# Designing a nanobody against a Pseudomonas tail terminator

The target is the tail terminator from Pseudomonas, or possibly one domain of it.

Target sequence: MPKATQLTVALKACLEGIKPSAGYVTEVRQVYGLLETPKDKAPTPYIKLRVADDRRTSTAGIQATRVRTYLIEAFFAKSAAEAELDAVGPDILRALGFGLHPHERALPGLIDQEDEIQIDPCEAGAVLHRVTVTVGVTYVESYQ

Starting nanobody, numbered sequentially rather than by an antibody scheme: EVQLVESGGGLVQAGGSLRLSCVASGITISKHLMAWYRQPPGNERDWVATIVVEYIEYADSVKGRFTVSRDNAKNTLYLQMNSLEPEDTATYYCWDNHNRIWGQGTLVTVSS

Modelled complex:
């Protein structure tokens, strides 16, 4: 299994754990991977994973360090309270290991500088609110 | 009650080996992001290794010497530590990122 695929599976597993019984505010109903499409009227809130970019940042022999930029999109019903939209970003970051001491990150390679949380409330033509967390994850690939 | 309990620490000579265990109770850890950390005496806690599903990574200082594994039937996380150095002396903690809980730790002392 390619390293990048292992990483995506790992992120999906972390996000699937976001629920109140595990100490989170948000109850994530479903996490959809890169090739999975939510059905019409899928239970909310749900998360869709996307990859925005995967680029090489350095090389050493037959290995390259790469950064994969993930877009983690959480979708909420129009009736959701503003507090729910505000909670999911921090919950996503906690699930990935943010909130430990600066050198205690649980998901190695997670780039915690300049992460972004964007809130897009439902507007004309859209039926769901969207909260997007953008994170970069560094990993090493071998070309042997 | 949800707990993580580490064991297997002790005194070992440099170059020796130890295997640490972290037994989870009240939760199932098979798909959790689990990690080992260590805190040297009088210092901050440092990351050692992470395992989630098939994804495994190590801190550079332990890569090639330490191996993390999980036995899902026993709901237990392991850290096999080989070629131990005095700098590996620390209290080792198990972390469950899913539930955001620490174990109580197990002390490893490596003598020269």
């Amino acid at each position: 299994m390619p390293k990048a695929t292992q990483l995506t599976v790992a992120l999906k597993a972390c996000l699937e754990g976001i629920k109140p019984s595990a100490g989170y505010v948000t109850e994530v109903r479903q996490v959809y991977g890169l090739l999975e499409t939510p059905k019409d009227k899928a239970p909310t809130p749900y998360i869709k994973l996307r990859v925005a970019d995967d680029r090489r940042t350095s090389t050493a022999g037959i290995q390259a360090t790469r950064v994969r930029t993930y877009l983690i999109e959480a979708f909420f019903a129009k009736s959701a309270a503003e507090a729910e939209l505000d909670a999911v970003g921090p919950d996503i970051l906690r699930a990935l290991g943010f909130g430990l001491h600066p050198h205690e990150r649980a998901l190695p390679g997670l780039i915690d500088q300049e992460d972004e949380i964007q809130i897009d409330p439902c507007e004309a033509g859209a039926v769901l609110h969207r909260v997007t967390v953008t994170v970069g994850v560094t990993y090493v690939e071998s070309y042997q | 009650e949800v707990q993580l309990v580490e064991s297997g620490g002790g005194l070992v000579q440099a170059g020796g080996s130890l295997r640490l265990s972290c037994v989870a109770s009240g939760i199932t850890i098979s798909k959790h992001l689990m990690a080992w950390y260590r805190q040297p005496p009088g210092n901050e806690r440092d990351w050692v290794a992470t395992i989630v599903v098939e994804y495994i990574e190590y801190a550079d200082s332990v890569k090639g010497r330490f191996t993390v594994s999980r036995d899902n039937a026993k709901n237990t996380l392991y850290l096999q530590m080989n070629s131990l150095e005095p700098e590996d002396t620390a209290t080792y903690y198990c972390w469950d990122n899913h539930n955001r809980i620490w174990g109580q730790g197990t002390l490893v002392t490596v003598s020269s």

All structures and binding changes here are computed predictions, not laboratory measurements.

## CDR contacts along the N-terminal helix

The first mutant changes the binder's Glu54 to Asn in CDR2 and His98 to Gln in CDR3, and is predicted to outperform the starting design. Glu54 only grazes target Gln6, whereas Asn54 rests against Met1. Gln98 keeps the histidine's contact with target Gly17 and adds a hydrogen bond to the backbone of Ala13, a natural role for a flexible amide.

Elsewhere, binder Trp47 gains packing against target Arg105 and Ala106, binder Leu33 loosens its contacts, and binder Glu44 approaches the like-charged target Glu104. This comparison cannot divide the credit between the edits. Both carry forward into the parent, meaning the best design so far, on which each new mutant is built.

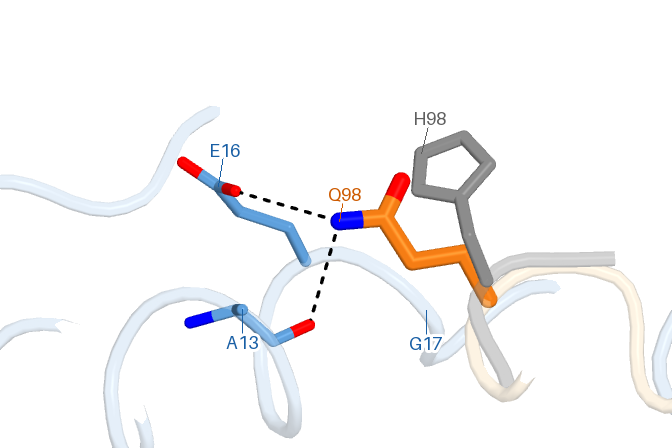
His98 to Gln near target Ala13, Glu16 and Gly17, with the old binder laid onto the new pose, the old side chain gray, the new one orange and target residues blue. These views use one predicted model apiece and draw its polar contacts as dashes; the text follows the consensus of the predictions, so the two can differ.

Predicted affinity after changing Leu33 to Met, in CDR1, stands far below that of the parent. The leucine lies just within reach of target Ala10, Ala13, Cys14 and Ala106, while the mutant cannot be placed reliably on the target. Methionine is also hydrophobic, so its longer, unbranched shape may be the difficulty. Leu33 stays.

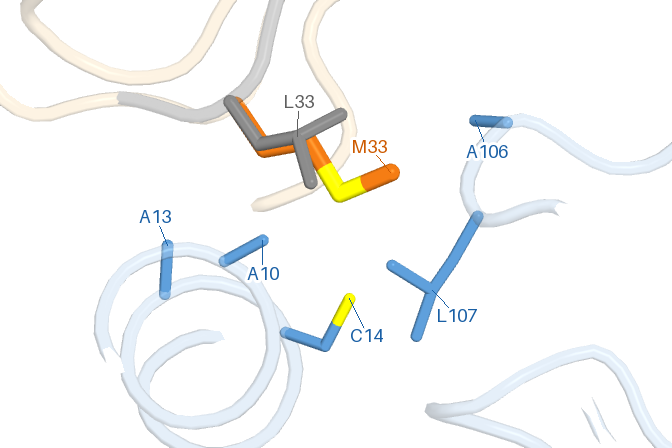
Leu33 to Met, laid onto the parent's pose, with target Ala10, Ala13, Cys14, Ala106 and Leu107.

Were the binder to take on Asn54 to Gly and Tyr55 to Asn, both in CDR2, the expected result would be a large loss of binding. In the parent, Asn54 meets target Met1 and Tyr55 covers Gln6, Leu7, Ala10 and Leu107. The mutant has no dependable binding mode. Removing the ring or making the loop more flexible could each be responsible, and neither edit is kept.

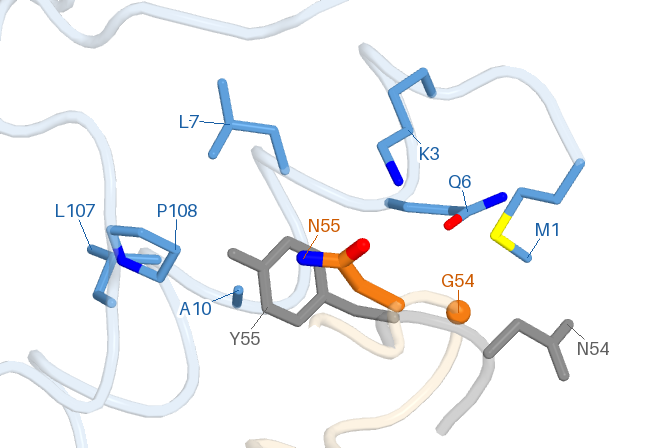
Asn54 to Gly and Tyr55 to Asn, laid onto the parent's pose, with target residues including Met1, Gln6, Leu7, Ala10 and Leu107.

Back in CDR1, Leu33 to Tyr is predicted to be strongly unfavorable for binding. In place of leucine's light contact with the target helix and Ala106, we again get no convincing complex. Since both methionine and tyrosine fare badly, I suspect there is little room for a longer side chain here, and the parent keeps its leucine.

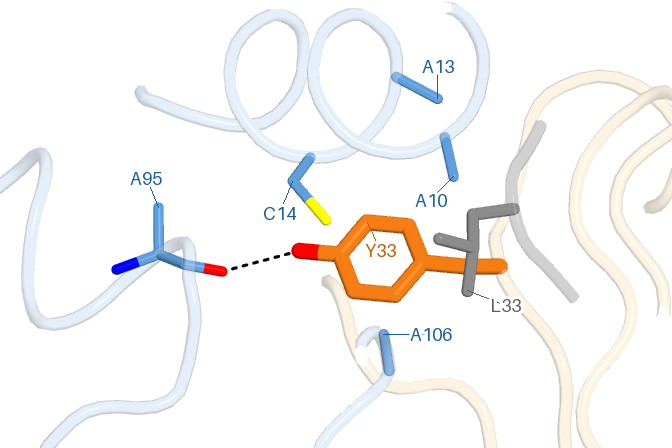
Leu33 to Tyr, with target Ala10, Ala13, Cys14, Ala95 and Ala106.

## CDR2 between the helix and the Pro108 loop

With Glu57 to Ile in place, the binder is predicted to fall far short of the parent. Glu57 forms a salt bridge with target Lys3 and leans on Pro108. Isoleucine could in principle pack against a proline, but it cannot pair with a lysine, which may be why the mutant's placement is uncertain. The edit is dropped.

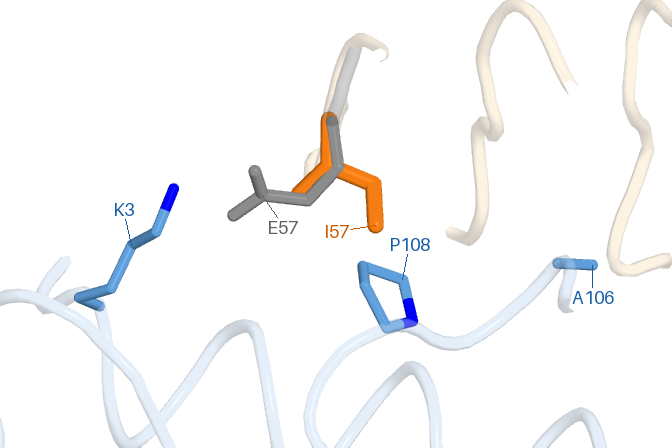
Glu57 to Ile, laid onto the parent's pose, with target Lys3, Ala106 and Pro108.

The next mutant changes Glu57 to Trp and is computed to underperform the parent by a wide margin. The indole keeps the contact with target Pro108 and reaches Gln6 and Ala10, but the salt bridge is gone. Binder Tyr55 also trades target Leu7 and Ala10 for Met1 and Val9, and binder Val53 loses Val9. Extra surface apparently cannot make up for the missing charge and disturbed neighbors, so Glu57 stays.

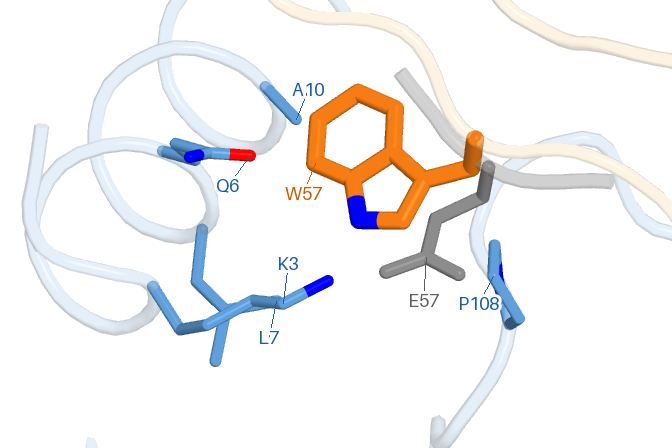
Glu57 to Trp, with target Lys3, Gln6, Leu7, Ala10 and Pro108.

Modelled affinity after Tyr55 to Trp stands far below the parent's. Tryptophan retains target Gln6, Ala10 and Leu107, but touches Pro108 instead of Leu7. In the binder's framework, Trp47 loses its packing against target Glu104 and Arg105. The larger ring seems to fit the helix less well, and the edit is set aside.

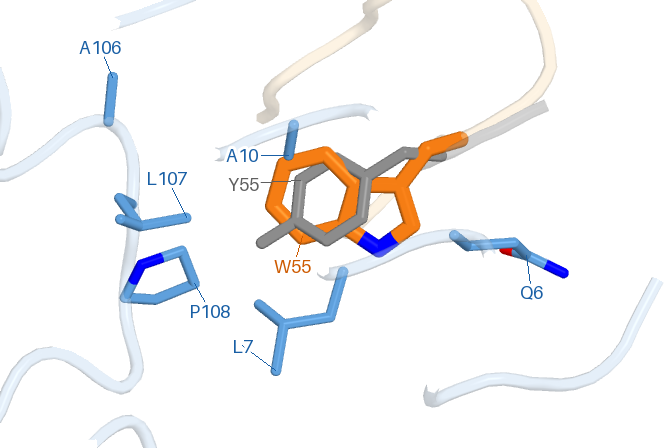
Tyr55 to Trp, with target Gln6, Leu7, Ala10, Ala106, Leu107 and Pro108.

Were the binder to adopt Tyr55 to Leu, the predicted result would be a loss of binding. Leucine holds target Leu7 and Ala10 and adds Pro108, but gives up Gln6 and Leu107. The binder shifts, so that its Leu33 settles against target Cys14 and Leu107 while its Tyr37 loses both packing and a hydrogen bond with Glu104. An aliphatic side chain appears to do only part of the ring's job, and Tyr55 is retained.

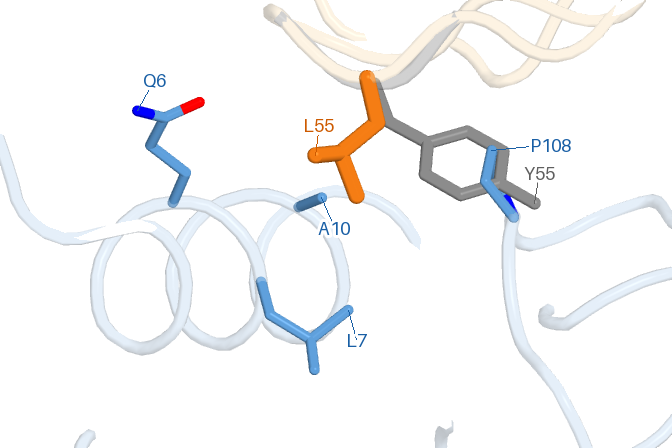
Tyr55 to Leu, with the old binder laid onto the new pose, beside target Gln6, Leu7, Ala10 and Pro108.

Val53 to Asn together with Tyr55 to Arg is computed to be highly unfavorable for binding. The parent sets Val53 against target Val9 and Tyr55 against the patch around Leu7 and Ala10, whereas the mutant finds no reliable orientation. Polar and charged groups probably suit this largely hydrophobic surface poorly, though their effects cannot be separated. Neither carries forward.

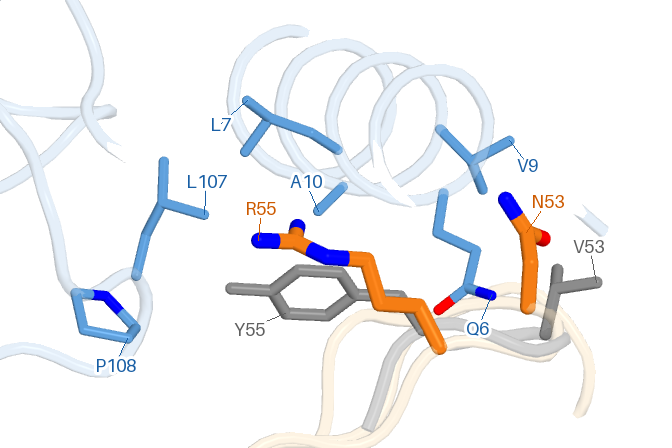
Val53 to Asn and Tyr55 to Arg, laid onto the parent's pose, with target Gln6, Leu7, Val9, Ala10, Leu107 and Pro108.

With Val52 to Ala in place, the binder is expected to underperform the parent badly. Valine reaches target Ala10, but alanine makes no consistent contact. Binder Leu33 picks up Ala10 and Arg100 gains target Arg94, yet binder Trp47, Tyr55 and Glu57 lose target Ala106, Leu107 and Pro108, respectively. Valine's bulk may help seat the surrounding surface, and it stays.

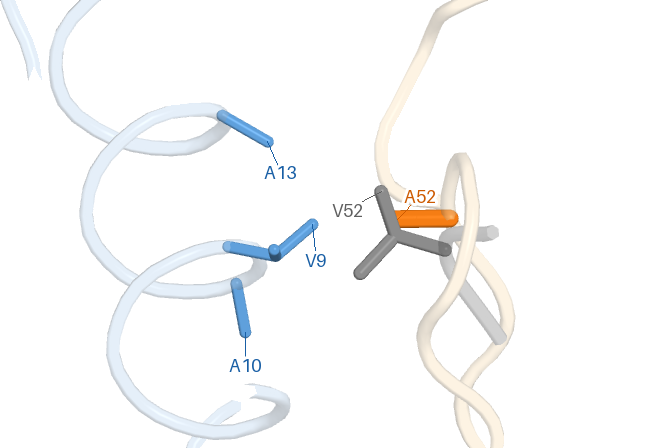
Val52 to Ala, with target Val9, Ala10 and Ala13.

## CDR3 and the loop after the helix

This mutant changes Asn99 to Asp in CDR3 and is predicted to outperform the parent. The asparagine's hydrogen bond to target Lys19 becomes a salt bridge. Aspartate has nearly the same shape, so it probably adds a complementary charge without demanding more room. Although binder Tyr55 loses its contact with target Leu107, the mutant becomes the new parent.

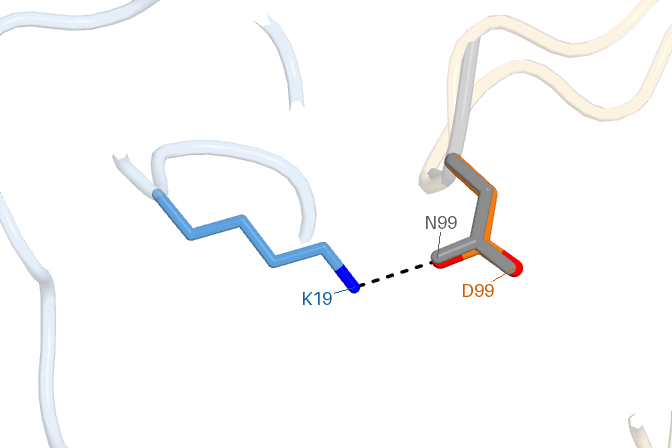
Asn99 to Asp, with target Lys19.

## The helix face from Met1 to Gly17

Computed affinity after Val53 to Arg, in CDR2, stands far below that of the new parent. Both side chains lie against target Val9, and the only contact lost is the packing of binder Thr50 against target Ala106. That hardly explains so large a drop, although a long, charged residue may be a poor partner for valine. Val53 is kept.

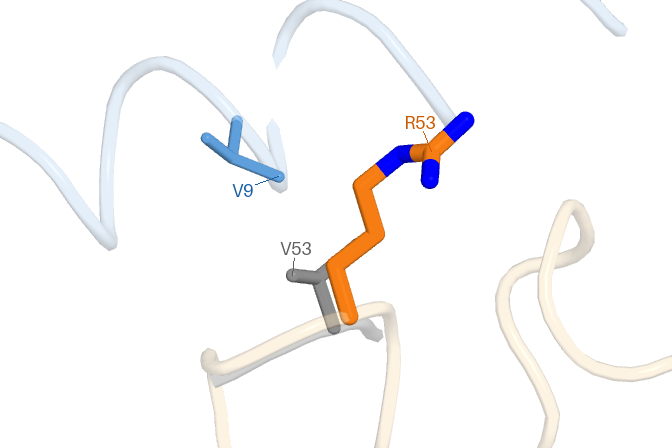
Val53 to Arg, with target Val9.

Were CDR2 to take on Tyr55 to Phe and Ile56 to Thr, the modelled result would be a large loss of binding. Phenylalanine covers target Gln6, Leu7 and Ala10 just as tyrosine does, and either residue at 56 only skims target Lys3 and Gln6. The contacts leave this result unexplained. The missing hydroxyl, the threonine or both could matter, and the parent is unchanged.

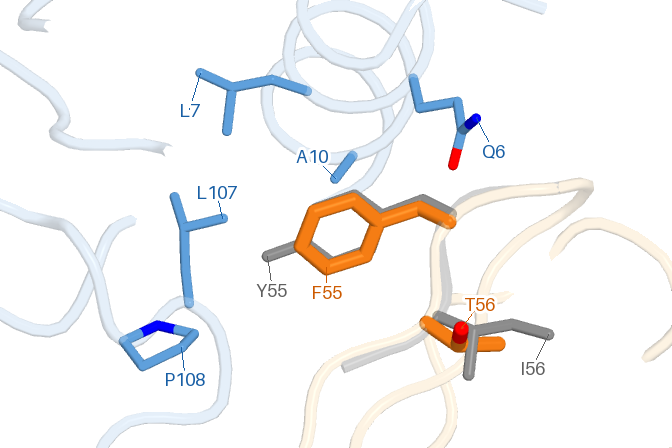
Tyr55 to Phe and Ile56 to Thr, with target Gln6, Leu7, Ala10, Leu107 and Pro108.

Asn54 to Glu, which restores the starting residue in CDR2, is predicted to be strongly unfavorable for binding. In this parent Asn54 merely brushes target Met1 and Gln6, yet glutamate leaves the complex poorly defined. This isolates position 54 and suggests that asparagine matters in the present background, perhaps through loop shape or its lack of charge. Asn54 stays.

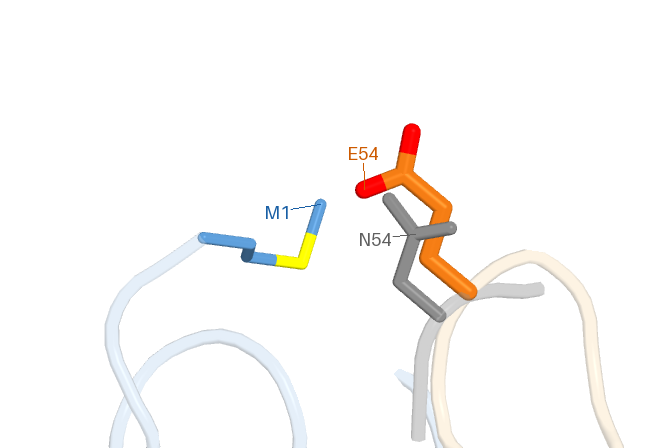
Asn54 to Glu, with target Met1.

With Asn54 to Tyr in CDR2 and Gln98 to Glu in CDR3, the binder is predicted to do far worse than the parent, and no trustworthy arrangement emerges. The parent's Gln98 lies against target Ala13 and Gly17 and hydrogen bonds to the Ala13 backbone. A carboxylate cannot donate a hydrogen bond as an amide can, but the bulky tyrosine near target Met1 could equally be at fault. Neither edit is kept.

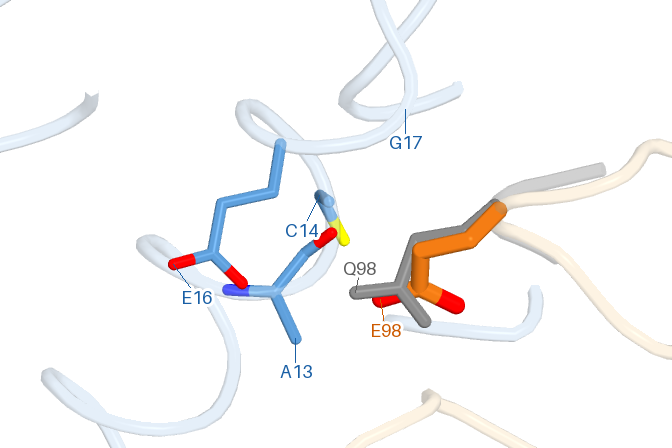
Gln98 to Glu, laid onto the parent's pose, with target Ala13, Cys14, Glu16 and Gly17.

## The whole interface

The best design carries Glu54 to Asn, His98 to Gln and Asn99 to Asp, and is predicted to bind far better than the starting nanobody, with a confidently modelled interface.

Final sequence: EVQLVESGGGLVQAGGSLRLSCVASGITISKHLMAWYRQPPGNERDWVATIVVNYIEYADSVKGRFTVSRDNAKNTLYLQMNSLEPEDTATYYCWDNQDRIWGQGTLVTVSS

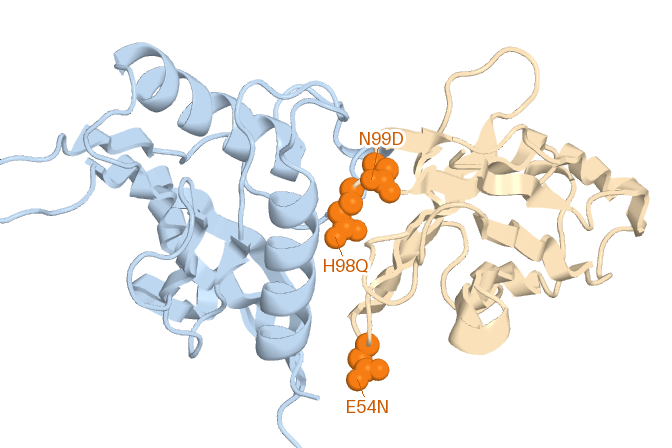
The whole final complex, with the target pale blue, the binder pale orange and the side chains that differ from the start as orange spheres.

Along the target's N-terminal helix, the predictions favor closely fitted hydrophobic side chains: binder Val52 on Ala10, Val53 on Val9, and Tyr55 across Gln6, Leu7 and Ala10. They favor an acidic partner for the lysine at each end of that stretch, with binder Glu57 facing Lys3 and Asp99 facing Lys19. They also favor a neutral amide at binder position 54. Gln98 offers another amide to the target's Ala13 backbone, though its contribution is never isolated.

The target loop around His103 to Pro108, including the helical residues leading into it, is held in the model by binder Tyr37, Asp46, Trp47 and Thr50, through aromatic packing and hydrogen bonds, largely to the backbone. Binder Arg100 lies against target Ala22 and hydrogen bonds to Tyr24. These binder positions are never edited, so their preferences remain untested.

The predictions argue against lengthening the binder's Leu33, shrinking Val52, placing arginine at 53 or glutamate at 54, replacing Tyr55, and trading the charge of Glu57 for hydrophobic bulk. They favor preserving the packing and making modest polar changes at its edges.